# Substitutions in a minibinder against a cyclic nucleotide-binding domain

The binder covers a surface made of the target's N-terminal segment, an arginine-rich strand and the loops nearby, where exposed backbone lies among charged and nonpolar side chains. The target is a cyclic nucleotide-binding domain-containing protein from Rhodobacterales.

Target sequence: MAHQTIRDILADHPAFLGFDGAALDLIAGCGRNMRYRAGELLFREGDAAETVVILRHGDAAIELAAPGRGPLRVESLHPGDIVDWSWLLPPCRAMSDARAVTDVAAIALDARCVLDKCDEHTELGYRLFRLWLPHLARRVRMQRLQLLDLYGAHAR

Starting minibinder, 87 residues: GENFPEPEVYYNPGKSVNVVGGDTNLDVKYKDGKATVTLRIKEGEPTEKHTFVVPAEKADEFIELAVKYADKPPKELLAAVEKLAAQ

Predicted structure:
Amino acid sequence: MAHQTIRDILADHPAFLGFDGAALDLIAGCGRNMRYRAGELLFREGDAAETVVILRHGDAAIELAAPGRGPLRVESLHPGDIVDWSWLLPPCRAMSDARAVTDVAAIALDARCVLDKCDEHTELGYRLFRLWLPHLARRVRMQRLQLLDLYGAHAR
Amino acid sequence: GENFPEPEVYYNPGKSVNVVGGDTNLDVKYKDGKATVTLRIKEGEPTEKHTFVVPAEKADEFIELAVKYADKPPKELLAAVEKLAAQ
Repeated sequence: MAHQTIRDILADHPAFLGFDGAALDLIAGCGRNMRYRAGELLFREGDAAETVVILRHGDAAIELAAPGRGPLRVESLHPGDIVDWSWLLPPCRAMSDARAVTDVAAIALDARCVLDKCDEHTELGYRLFRLWLPHLARRVRMQRLQLLDLYGAHAR
Repeated sequence: GENFPEPEVYYNPGKSVNVVGGDTNLDVKYKDGKATVTLRIKEGEPTEKHTFVVPAEKADEFIELAVKYADKPPKELLAAVEKLAAQ
């Protein structure tokens, strides 16, 4: 039986770069670990977005359902990635499916717990979102590049 | 990637315990002499979530069940947890 602390797992993860032990303990209290077999859903579009899911091991994909077509993989996710940001955006519902491509290990943080800790400890909140905001910005950039590829193909 | 050869147990001492099985995930959070036990099971889709609030001193029994049933059908752990919580 493997025994680890969630704090130690967070300490080695790039999403928490530079956090001291007290900061990690606050966030670890919101957390649990999760495992998924290849092919399993991490969550489904429309699910309540109650958790921040962060990949530790393995690859996952964001999928969108299209009427009359099978699911479309629109993003690939890798260790270090935060899977979804729907927990920040009311009505806080998953905007896509997320599926394990390989076997996946992930950290799940209760989103309300994290946000409450950030509100209570504003220096923690600043550092956390300073580290996490580039991930969101990259997602927006990648979506724009995908849109340009589609318009480029049609404009020809 | 990680296979699931045995359950994993994660601790935040005095605060929480998390037991990760193949199709089960049991989480215990301690507060004010109580333990909130949340069992998530992969029984079809979506994942089912079940929550029980019990005296903190009973939490080890739930943790032991989660370890014992980690490689069994998830509804068996659910039934065992429900029975224990009703005591």

All structures and outcomes here are computed, and none has been tested experimentally. Each candidate is built on, and compared with, the best design so far, called the current lead.

## 1. Glu2Leu

Binder Glu2 sits in the N-terminal loop and has no lasting contact with the target. Introducing Glu2Leu leaves predicted affinity essentially unchanged.

Leu2 rests against target His57 and Asp103, while binder Phe4 moves from target Tyr36 and Arg37 to Val104. The gains and losses may cancel. The starting design remains the lead.

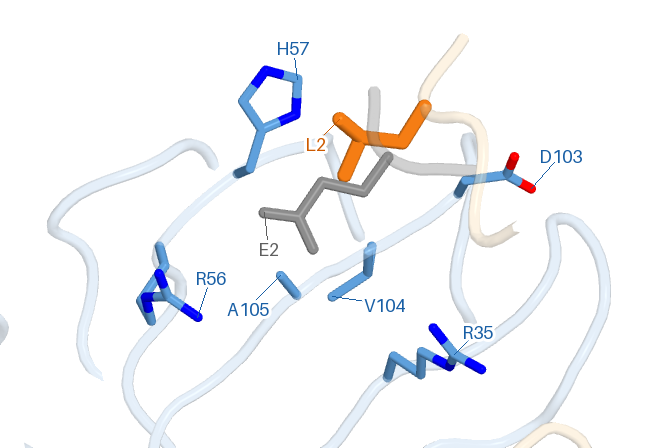
Glu2Leu, with the old side chain in gray, the new one in orange and target residues, including His57, Asp103 and Val104, in blue. Only one of the repeated predictions is pictured each time, with dashes for its possible hydrogen bonds; a bond that most other predictions lack is treated as absent in the text.

## 2. Phe4Leu and Asp23Leu

Both binder residues lie in loops. Phe4 lies against target Arg35, Tyr36 and Arg37, and Asp23 forms a salt bridge with Arg37 near target Glu40. Predicted affinity for the pair shows a steep decline from the current lead.

The binder cannot be placed reliably. Losing an aromatic ring and a charge pair could each matter, but their effects cannot be separated here.

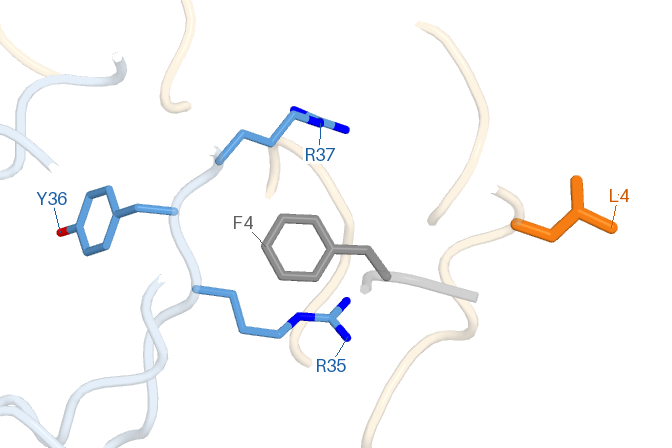
Phe4Leu, laid onto the earlier design's pose, beside target Arg35, Tyr36 and Arg37.

## 3. Asp23Glu

This substitution lengthens the binder acid that pairs with target Arg37. With Asp23Glu, the binder's modelled hold on the target loosens.

No dependable pose emerges. Since the charge is preserved, reach probably matters: an extra methylene may misalign the salt bridge or bring the acid nearer target Glu40.

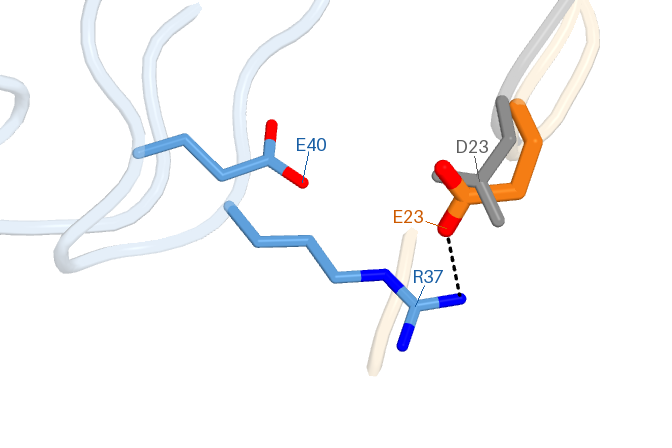
Asp23Glu with target Arg37 and Glu40.

## 4. Arg40Trp

Arg40, on the binder's fourth strand, lies against target Arg32, placing like charges close together. Relative to the current lead, Arg40Trp raises predicted affinity.

Trp40 keeps the contact with Arg32. It likely relieves repulsion while offering an aromatic face, a good partner for a guanidinium group. This candidate becomes the lead.

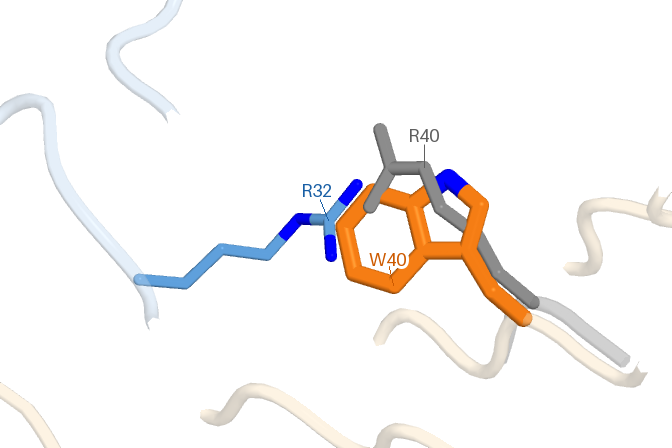
Arg40Trp beside target Arg32.

## 5. Asn25Glu

Asn25, on the binder's third strand, touches target Arg32 and hydrogen-bonds to the backbone of target Asn33. Introducing Asn25Glu sharply decreases predicted affinity.

The complex has no reliable arrangement. One possible cause is that glutamate, unlike asparagine, cannot donate a side-chain hydrogen bond to a backbone carbonyl.

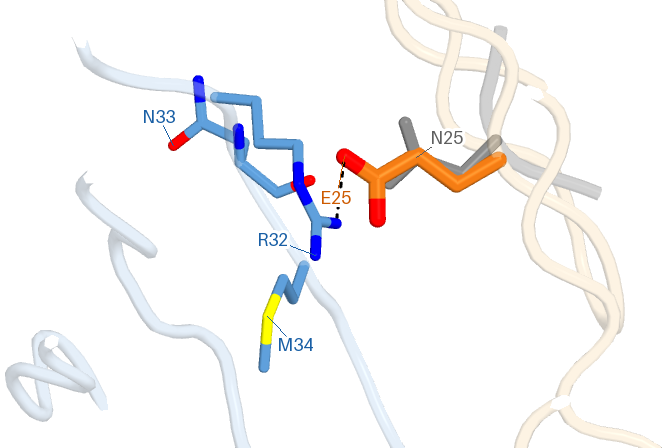
Asn25Glu with target Arg32, Asn33 and Met34.

## 6. Asn25Ser and Trp40Arg

This candidate shortens binder Asn25, which bonds to the target's Asn33 backbone, and returns Trp40 to arginine. Both old residues touch target Arg32. Computed affinity falls below that of the current lead.

Ser25 touches target Met34 but lacks the backbone bond, and binder Arg40 again brings positive charge to Arg32. The reversion alone could explain the decline, so serine's effect is uncertain. The lead keeps Asn25 and Trp40.

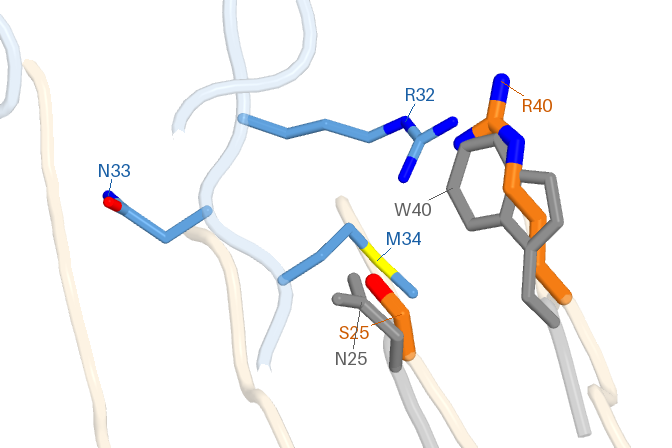
Asn25Ser and Trp40Arg with target Arg32, Asn33 and Met34.

## 7. Val20Asp

Val20, on the binder's second strand, sits against target Asn33 and Arg35, and its backbone hydrogen-bonds to Arg35. With Val20Asp, the predicted hold on the target is about the same.

Asp20 adds a salt bridge with Arg35 and a hydrogen bond to Asn33. However, bonds from binder Gly21 to Arg35 and from binder Lys29 to target Gly31 disappear, perhaps offsetting the gain. Val20 stays.

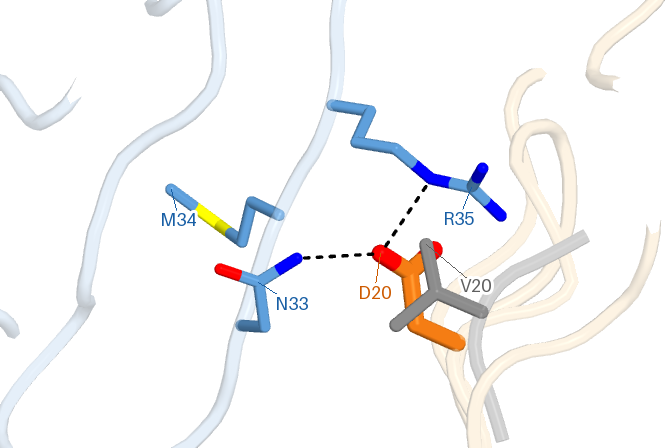
Val20Asp with target Asn33, Met34 and Arg35.

## 8. Asp23Gln

Here a neutral amide replaces binder Asp23, the partner of target Arg37. With the current lead as the baseline, Asp23Gln lowers expected affinity.

Gln23 makes no persistent contact with the target. Together with the glutamate result, this suggests that the position needs both negative charge and short reach.

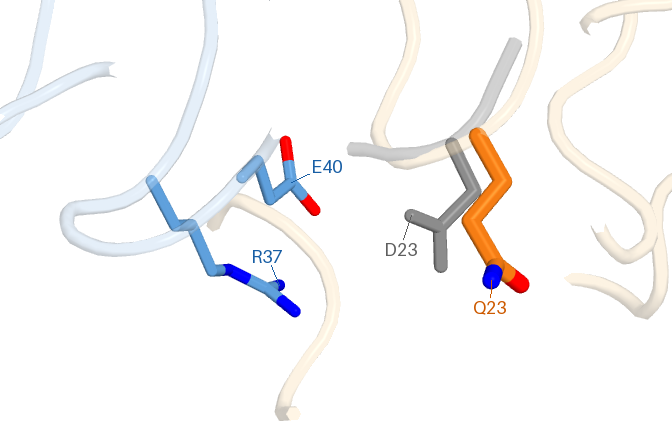
Asp23Gln with target Arg37 and Glu40.

## 9. Val20Tyr

A large aromatic residue replaces binder Val20, which contacts target Asn33 and Arg35. Introducing Val20Tyr greatly decreases modelled affinity.

The binder's placement becomes uncertain. Because valine and aspartate are both tolerated despite their different polarity, bulk is the likeliest problem.

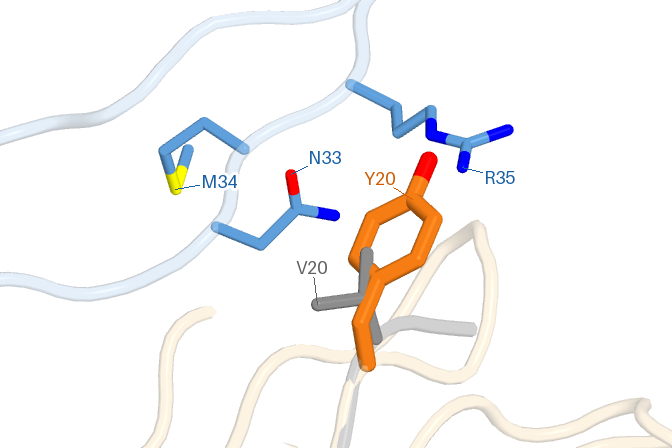
Val20Tyr with target Asn33, Met34 and Arg35.

## 10. Lys42Gln

Lys42, in a binder loop, hydrogen-bonds to the backbone of target Arg35 and forms a salt bridge with target Glu40, though it also lies near positively charged Arg37. The affinity prediction for Lys42Gln is a decline from the current lead.

Gln42 keeps the backbone bond and loses both charge interactions. The attraction to Glu40 apparently outweighs any repulsion from Arg37, and Lys42 is retained.

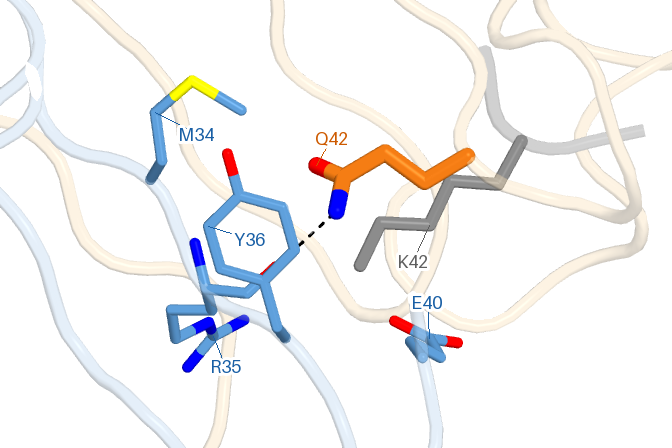
Lys42Gln with target Arg35, Tyr36 and Glu40.

## 11. Pro46Trp

Binder Pro46 is a loop residue with no consistent target contact. With Pro46Trp, the binder's computed hold is effectively unchanged.

Trp46 leans on target Arg44, and the backbone of binder Gly22 gains a hydrogen bond to target Arg37. These contacts do not explain the lack of benefit. The substitution is not carried forward.

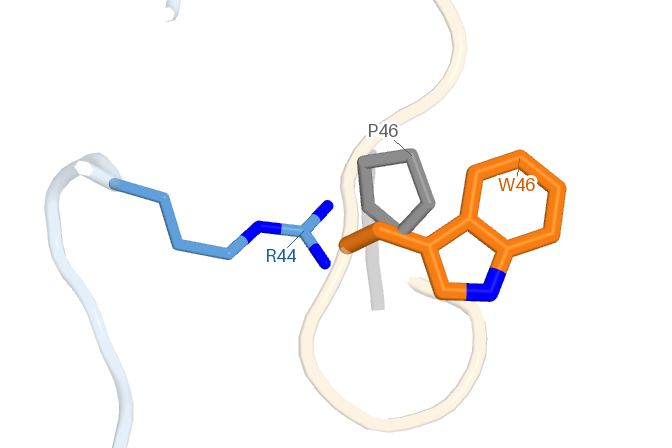
Pro46Trp beside target Arg44.

## 12. Gly21Val

Gly21, in the loop after the binder's second strand, hydrogen-bonds through its backbone to target Arg35. Compared with the current lead, Gly21Val lowers predicted affinity.

Val21 finds no stable contact, and the backbones of binder Glu6 and Val20 also lose their bonds to Arg35. Glycine may permit a loop shape that a branched residue cannot easily adopt.

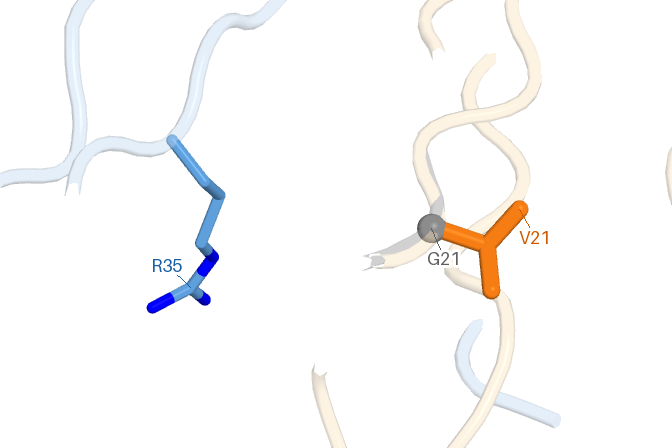
Gly21Val beside target Arg35.

## 13. Tyr10Thr and Tyr11Ser

On the binder's first strand, Tyr10 contacts target Gln4, Ile9 and Asn33. Its neighbor Tyr11 touches target His3 and Thr5 and pairs backbone to backbone with Gln4 and Ile6. Introducing both substitutions increases predicted affinity.

Thr10 rests on target Ile6, and Ser11 preserves the backbone pairing. Binder Glu8 gains a hydrogen bond to target Asn33 and a salt bridge with Arg56, while binder Phe4 leaves target Tyr36 and Arg37 for Val104. Smaller side chains may let the strand settle better, although neither substitution can be credited alone. Both join Trp40 in the lead.

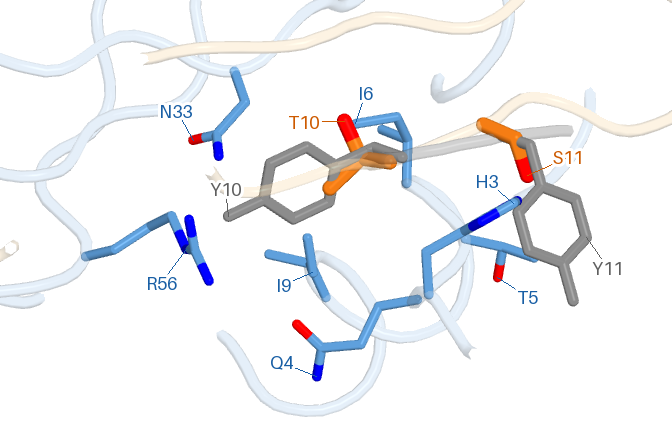
Tyr10Thr and Tyr11Ser with target residues including Gln4, Ile6, Asn33 and Arg56.

## 14. Asn12Gln and Asn25Leu

Asn12, on the binder's first strand, touches target Ile6 and hydrogen-bonds to the backbone of Ala28. Binder Asn25 bonds to the backbone of target Asn33. The pair's expected affinity drops far below that of the current lead.

No trustworthy pose is available. Leucine cannot form a side-chain hydrogen bond, and glutamine may overreach, so either or both could be responsible. Both asparagines stay.

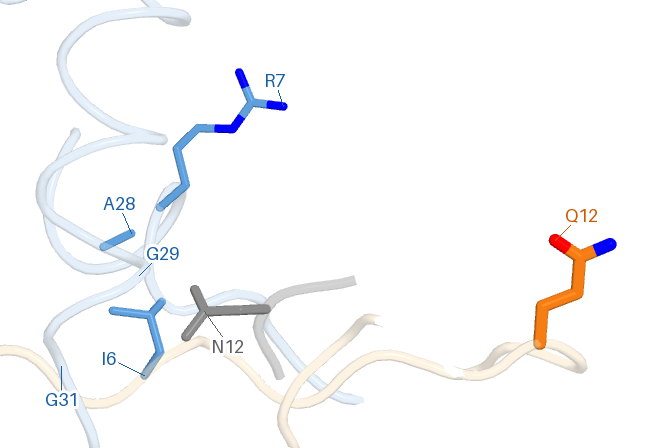
Asn12Gln, laid onto the earlier design's pose, near target Ile6, Ala28 and Gly29.

## 15. Gly22Trp

Gly22, in the binder loop that carries Asp23, only grazes target Arg37. With Gly22Trp, the predicted hold on the target tightens markedly.

Trp22 spreads across target Arg35, Tyr36, Arg37 and Asp103. Binder Asn3 now touches target His57, binder Asn18 bonds to the target's Asn33 backbone, and a backbone bond to Arg35 passes from binder Glu6 to Pro5. The indole probably helps by covering surface that glycine leaves open, including residues that binder Phe4 contacts in earlier leads. This candidate becomes the lead.

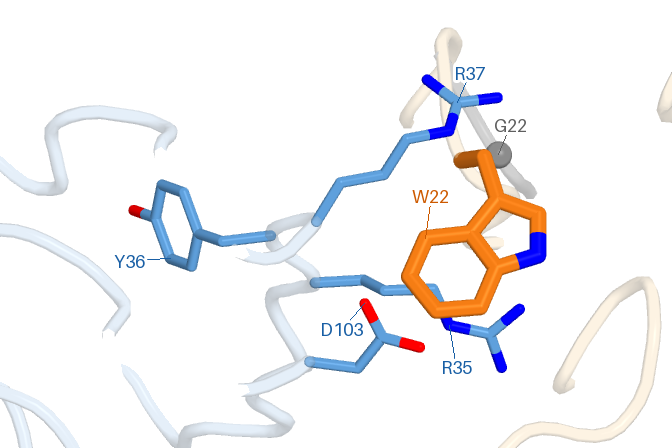
Gly22Trp with target Arg35, Tyr36, Arg37 and Asp103.

## The best design and what the target favors

The best design combines Tyr10Thr, Tyr11Ser, Gly22Trp and Arg40Trp, and its predicted binding is far better than that of the start.

Final sequence: GENFPEPEVTSNPGKSVNVVGWDTNLDVKYKDGKATVTLWIKEGEPTEKHTFVVPAEKADEFIELAVKYADKPPKELLAAVEKLAAQ

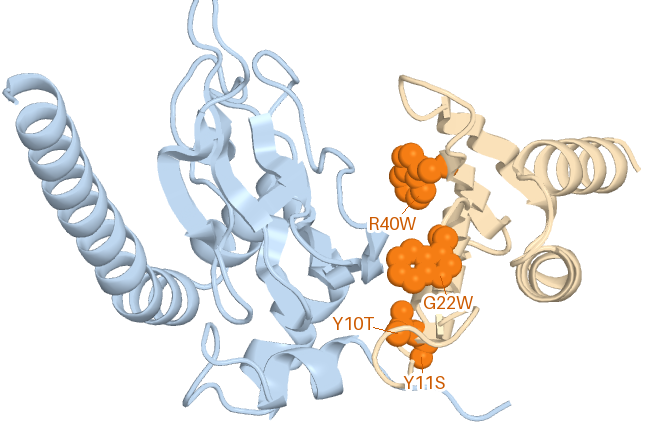
The final complex, with the target in pale blue, the binder in pale orange and side chains that differ from the start as orange spheres.

The predictions favor aromatic faces against this target's arginines: binder Trp22 on the patch from Arg35 to Arg37, and binder Trp40 on Arg32. They also favor well-placed charges, with a short acid at binder position 23 for target Arg37 and lysine at 42 for target Glu40.

Along the target's exposed backbone, the models favor compact polar residues. Binder Thr10 and Ser11 together outperform the tyrosines while keeping the strand pairing. Asparagine appears to suit binder position 25, where it bonds to target Asn33, although only glutamate is tested there alone.

The predictions argue against bulk at binder position 20, valine in place of Gly21, a longer or neutral residue at 23, and arginine at 40. Extra contacts from positions 2 and 46 bring no predicted gain, so a new contact is best judged by its effect on the whole interface.